The target is an arylsulfate sulfotransferase-like protein from Alphaproteobacteria, or possibly one domain of it.

Target sequence: MSLVKRSLTLKGHRTSLALEPEFWQVLDETARSRKASLASVVDAIDGERPPEQALSSAVRVWVIRTLRRAART

Starting nanobody, numbered sequentially along the chain: QVQLQESGGGLVQAGGSLRLSCAASGSTSGIPLMGWYRQAPGKQRELVAVILSTVTAYADSVKGRFTISRDNAKNTVYLQMDSLRPEDTAVYYCNAISALKGIQSYWGQGTQVTVSS

Modelled complex:
């Protein structure tokens, strides 16, 4: 599965993030549901991650946890 | 609407193996996450394994013994269960999460796995 790269501005800095399409699908739907920008969704994840964790890893973990939470409902 | 059909459950001796399958049908585009949960009598349903693209996660109790995989062409997820223990006895449920029009959860009817000592 190929990675899809997108550029986002986070806290005034351009950041490039490459994820599998399924992760983008969830992030896009999250942004739509919250009536928020994709950048703001990713920025929140970035702000909560441990310093040693890469942003891509934090986003993937966040997506999986979010979907697992949906399974319990 | 997504419909899920599990198969592959049954009775097996401890130490044995089973392979569960779950076929998704209906509106199957846009299902990022599929997985397996299980529920033993008197216990809450618990996560066994999930797969999103090539990324997998497992319950600690099954790591190294169970392997989840997915065939997107067939819209099917598999759970290879090796080194089975009596404690693995449960109804195993397939789960799919769609992300097309909201995030929605779908469940199969479940398949019984019984591991005898």
């Amino acid at each position: 599965m190929s990675l899809v790269k997108r550029s986002l501005t986070l806290k005034g800095h351009r950041t490039s993030l490459a994820l599998e399409p399924e992760f983008w699908q969830v992030l896009d739907e999250t942004a739509r549901s919250r009536k928020a920008s994709l950048a703001s969704v990713v920025d929140a994840i970035d702000g909560e991650r441990p310093p040693e964790q890469a942003l891509s890893s934090a986003v993937r973990v966040w997506v999986i946890r979010t979907l697992r939470r949906a399974a319990r409902t | 609407q997504v419909q899920l059909q599990e198969s592959g459950g049954g009775l097996v001796q401890a130490g044995g193996s089973l392979r569960l399958s779950c076929a998704a049908s209906g509106s199957t585009s846009g299902i990022p996450l599929m997985g397996w949960y299980r529920q033993a009598p008197g216990k809450q349903r618990e996560l066994v394994a999930v797969i999103l693209s090539t990324v997998t996660a497992y319950a600690d109790s099954v790591k190294g013994r169970f392997t989840i995989s997915r065939d997107n062409a067939k819209n099917t997820v598999y759970l290879q269960m090796d080194s089975l223990r009596p404690e693995d006895t449960a109804v195993y449920y397939c789960n799919a999460i769609s992300a097309l029009k909201g995030i929605q959860s779908y469940w199969g009817q479940g398949t019984q796995v019984t591991v005898s000592s």

All structures and binding effects described here are computed predictions, and none has been measured.

What does I to D at position 103, in the nanobody's CDR3, do?

Prediction: The mutant comes out far behind the starting design, which remains the incumbent. I103 rests against the target's L67, but with aspartate there the complex cannot be modelled reliably. A likely reason is the cost of stripping water from a charged group to place it beside a leucine.

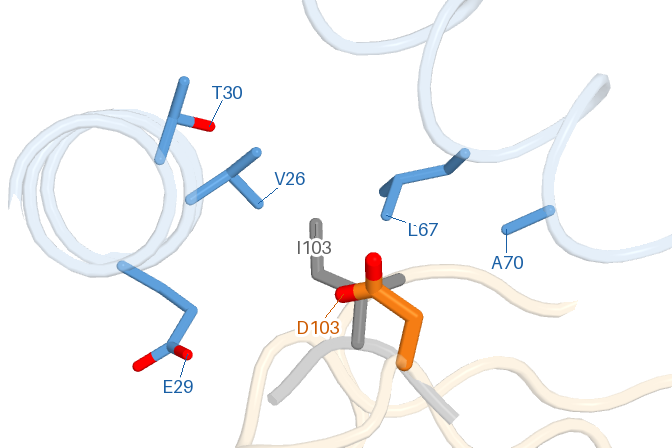
I to D at position 103, with the old side chain in gray, the new one in orange, and target residues V26, E29, T30, L67 and A70 in blue. Dashes in these pictures mark polar contacts in a single prediction; the discussion ignores those that don't recur across predictions.

What about S to L at position 53 in CDR2, together with I to F at position 97 in CDR3?

Prediction: This pair is predicted to bind far worse and is dropped. In the incumbent, S53 lies against the target's E20, and I97 against its L67 and A71. The mutant finds no dependable binding position. A rigid ring at 97 may crowd the target helix, though either mutation could be responsible.

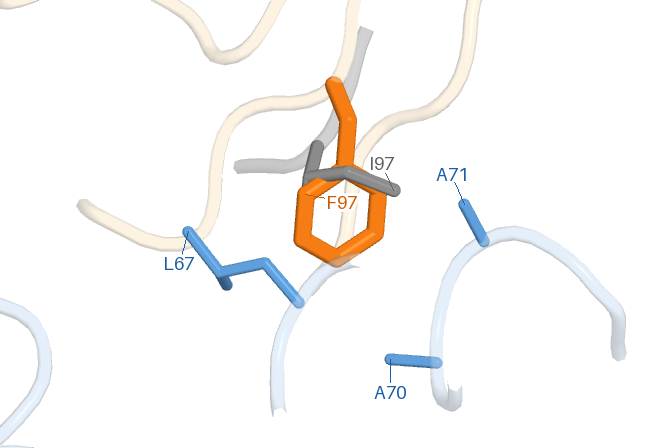
I to F at position 97, with target residues L67, A70 and A71.

How does the design fare with L to V at position 33 in CDR1 and I to Q at position 103?

Prediction: The modelled interface deteriorates sharply, and the incumbent stays. Both original side chains touch the target's L67. With one shortened and the other made polar, the nanobody's placement becomes uncertain, perhaps because that leucine loses too much of its nonpolar cover.

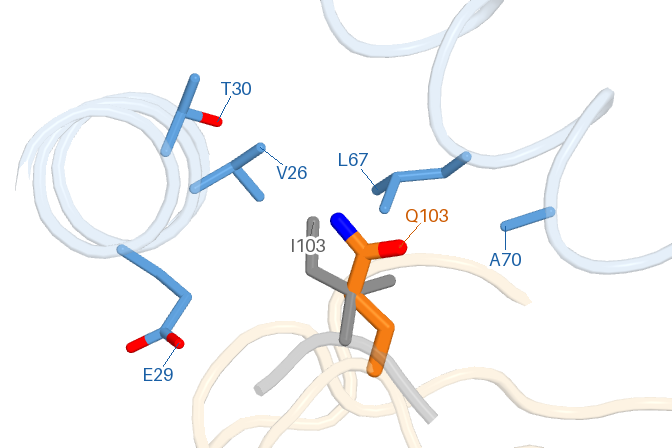
I to Q at position 103, with the target's V26, E29, T30, L67 and A70.

What follows from S to R at position 53 and A to V at position 99 in CDR3?

Prediction: The mutant comes out about level in the prediction, so neither mutation is kept. R53 retains serine's contact with the target's E20, adds a salt bridge to E22, and hydrogen-bonds to the backbone of M1. V99 touches the target's Q25 and E29 but lacks the backbone hydrogen bond that A99 makes to Q25. Elsewhere, the binder's L47, V55 and I103 part from the target's R68, F23 and L67, respectively. The gains and losses appear to cancel.

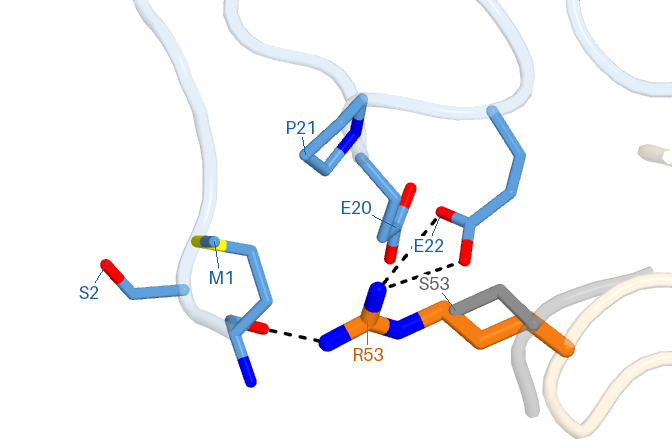
S to R at position 53, with target residues M1, S2, E20, P21 and E22.

What if L to I at position 52 in CDR2 is combined with I to D at position 97?

Prediction: Predicted binding is far worse, and both mutations are discarded. The incumbent's L52 meets the target's E22 and F23, while I97 meets L67 and A71. The mutant yields no trustworthy arrangement to compare with these. A charge facing the nonpolar side of a helix is a plausible cause, but the altered branching at 52 is not tested separately.

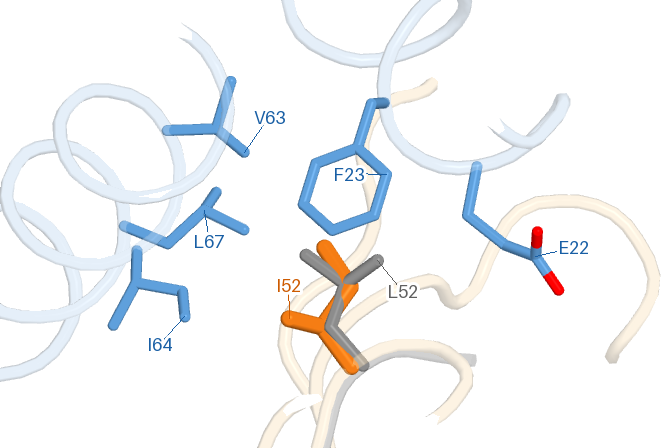
L to I at position 52, with the target's E22, F23, V63, I64 and L67.

And I to D at position 97 with A to N at position 99?

Prediction: This mutant also falls far behind in the prediction, leaving the starting design in place. A99 normally hydrogen-bonds through its backbone to the target's Q25, and I97 covers the target's L67 and A71, but here no convincing complex forms. Both mutants carrying D97 fare badly, which points to the aspartate without isolating it.

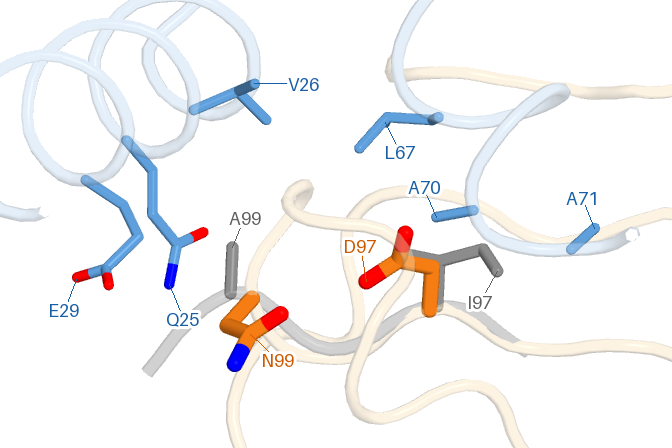
A to N at position 99 and I to D at position 97, laid onto the earlier design's pose, with target residues Q25, V26, E29, L67, A70 and A71.

What is the effect of A to E at position 57 in CDR2?

Prediction: The mutant is predicted to bind better and becomes the incumbent. A57 has no lasting contact with the target, whereas E57 forms salt bridges with the target's R65 and R68. The binder's L52 also gains contact with the target's I64. An acidic side chain probably suits this spot because it reaches positive partners without giving up an existing nonpolar contact.

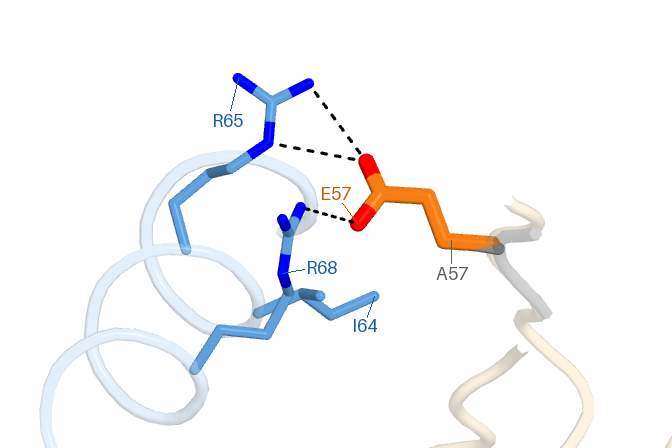
A to E at position 57, with target residues I64, R65 and R68.

With E57 in place, what comes of S to H at position 29 in CDR1 and L to F at position 52?

Prediction: The modelled interface deteriorates, and the pair is set aside. Neither serine nor histidine at 29 engages the target steadily. F52 keeps leucine's contacts with the target's E22, F23 and I64 and adds V26, V63 and L67. However, the binder's V50 loses the target's R68, and S53 loses E20. The ring may gain its contacts by displacing the rest of CDR2, although an effect of H29 cannot be excluded.

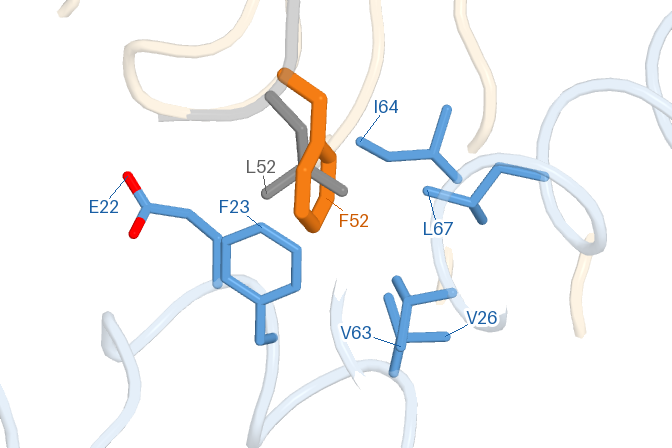
L to F at position 52, with the target's E22, F23, V26, V63, I64 and L67.

How does L to V at position 52 compare with the incumbent?

Prediction: It comes out ahead in the prediction, and V52 is carried forward with E57. Leucine touches the target's E22, F23 and I64, while valine here touches only F23, so the contacts do not explain the gain. One possibility is that a smaller nonpolar side chain lets the loop settle more comfortably.

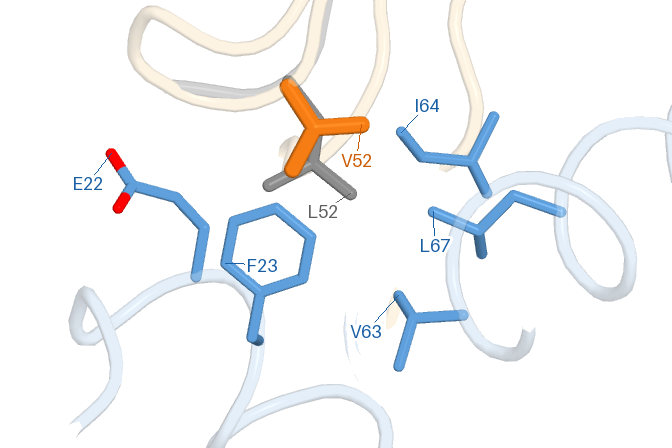
L to V at position 52, with target residues E22, F23, V63, I64 and L67.

What happens with P to K at position 32 in CDR1 and I to M at position 97?

Prediction: The mutant is predicted to bind far worse and is not kept. P32 spans the target's V26 and L67, which lie on separate helices. K32 keeps V26, touches E22 and hydrogen-bonds to Q25, but leaves L67. M97 meets the same target residues as I97, namely L67, A70 and A71. Suspicion therefore falls on losing the compact, rigid proline, though methionine's flexibility could also carry a cost.

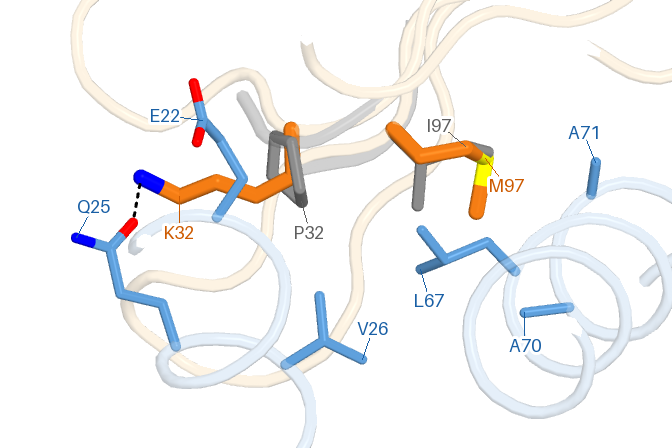
P to K at position 32 and I to M at position 97, with the target's E22, Q25, V26, L67, A70 and A71.

What do G to S at position 102 and S to N at position 105, both in CDR3, do together?

Prediction: They come out behind in the prediction, and the incumbent stands. S105 only grazes the target's A70 and A71, whereas N105 sits against them and hydrogen-bonds to their backbone. Yet the backbone hydrogen bond from G102 to the target's E29 gives way to a faint contact, and the binder's I103 loses the target's L67. Glycine may permit a loop shape that serine disfavors.

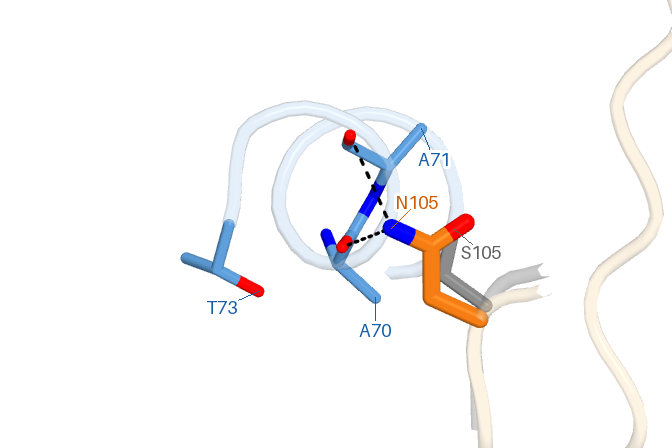
S to N at position 105, with target residues A70, A71 and T73.

What about S to A at position 53 with I to L at position 103?

Prediction: The modelled interface improves, and both mutations join the incumbent. A53 keeps serine's contact with the target's E20 and adds E22. L103 stays on the target's L67 and, unlike isoleucine, also reaches A70. These modest changes plausibly refine the fit while keeping 103 nonpolar, but the credit cannot be divided between them.

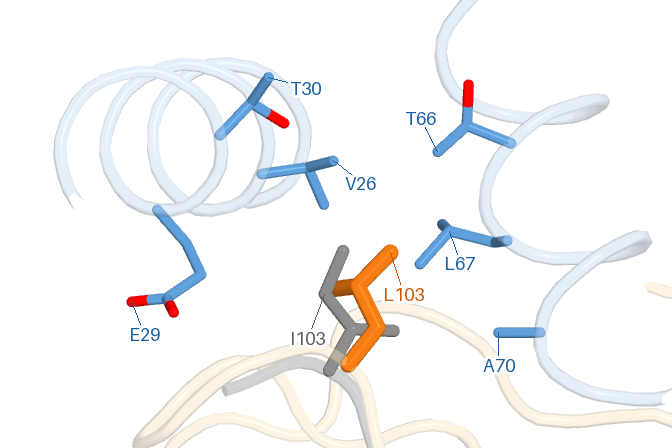
I to L at position 103, with the target's V26, E29, T30, T66, L67 and A70.

How does the interface respond to P to F at position 32?

Prediction: It deteriorates greatly in the model, so proline stays. P32 nestles among the target's E22, V26 and L67, and with phenylalanine the nanobody has no well-defined position on the target. Since this mutation stands alone, nonpolar character seems insufficient here. Proline's small size, its hold on the backbone, or both probably matter.

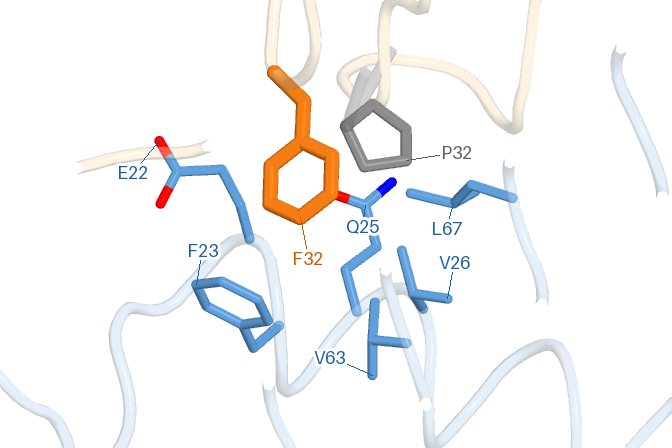
P to F at position 32, with target residues E22, F23, Q25, V26, V63 and L67.

What results from A to N at position 53 and S to Y at position 105?

Prediction: Predicted binding is much worse, and neither mutation is retained. N53 keeps alanine's contacts with the target's E20 and E22, reaches M1 and hydrogen-bonds to E22. Y105 leans on the target's A70 and A71, which serine only brushes. Meanwhile the binder's P32, V52 and I97 lose the target's L67, I64 and A70, respectively. Added bulk at the edges may be prying the nonpolar center apart, though size at 53 alone is a doubtful explanation, since the earlier mutant with R53 holds level.

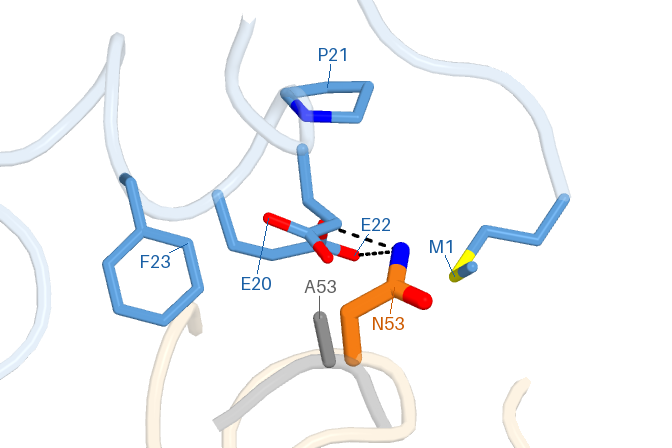
A to N at position 53, with the target's M1, E20, P21, E22 and F23.

Where does N to I at position 95 in CDR3 leave the design?

Prediction: It is predicted to bind about as well as before, and the incumbent keeps N95. Isoleucine turns a marginal contact with the target's A71 into a fuller one, but the binder's A99 no longer rests against the target's Q25. One small change seems to offset the other.

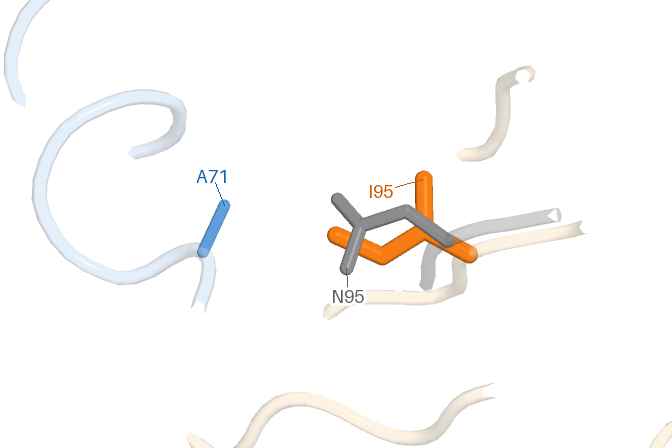
N to I at position 95, with target residue A71.

What do G to A at position 30 in CDR1 and V to Y at position 55 in CDR2 do?

Prediction: The mutant comes out ahead in the prediction and becomes the incumbent. A30 settles against the target's Q25, which glycine scarcely reaches. V55 touches the target's F23 and I64, whereas Y55 keeps F23, exchanges I64 for E20 and R60, and hydrogen-bonds to R60. The binder's V52 also gains the target's L67. Tyrosine plausibly suits this mixed patch by offering both a ring and a hydroxyl, but neither mutation is tested alone.

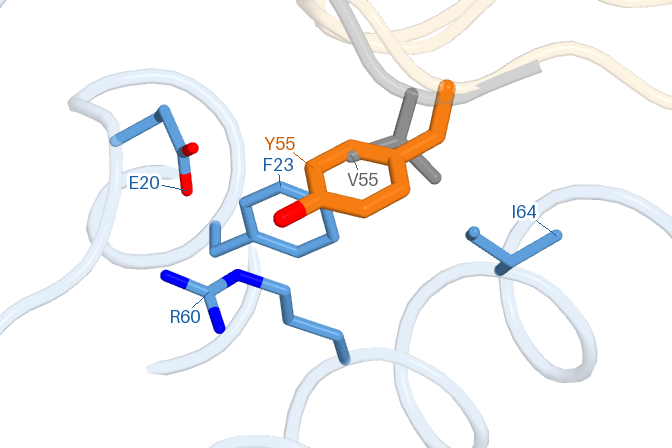
V to Y at position 55, with target residues E20, F23, R60 and I64.

Which design is best overall?

Prediction: The nanobody carrying A30, V52, A53, Y55, E57 and L103 leads, and it is predicted to bind far better than the starting design, with a confidently modelled interface.

Final sequence: QVQLQESGGGLVQAGGSLRLSCAASGSTSAIPLMGWYRQAPGKQRELVAVIVATYTEYADSVKGRFTISRDNAKNTVYLQMDSLRPEDTAVYYCNAISALKGLQSYWGQGTQVTVSS

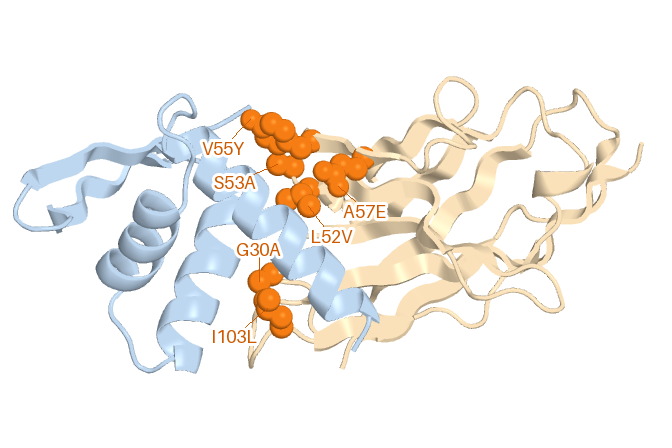
The whole final complex, with the target in pale blue, the binder in pale orange, and side chains that differ from the start as orange spheres.

What does this target want from a binder?

The predictions favor compact nonpolar side chains over the helical surface formed by the target's F23, V26, I64, L67, A70 and A71. The binder's P32, L33, V52, I97 and L103 converge on the target's L67, while framework residues Y37 and W107 cover its A71. Proline is preferred to the alternatives tried at 32, valine to leucine at 52, and branched aliphatic residues suit 97 and 103.

Around that center, the predictions favor glutamate at 57 opposite the target's R68, and glycine at 102, whose backbone bonds to the target's E29. Tyrosine at 55 beside the target's R60 and alanines at 30 and 53 are also favored, although each is supported only as part of a pair.

They argue against charged or polar residues at 97 and 103 and an aromatic ring at 32, and less directly against rings at 52, 97 and 105. New hydrogen bonds or salt bridges at the rim bring no predicted gain in mutants that also lose packing on the target's L67.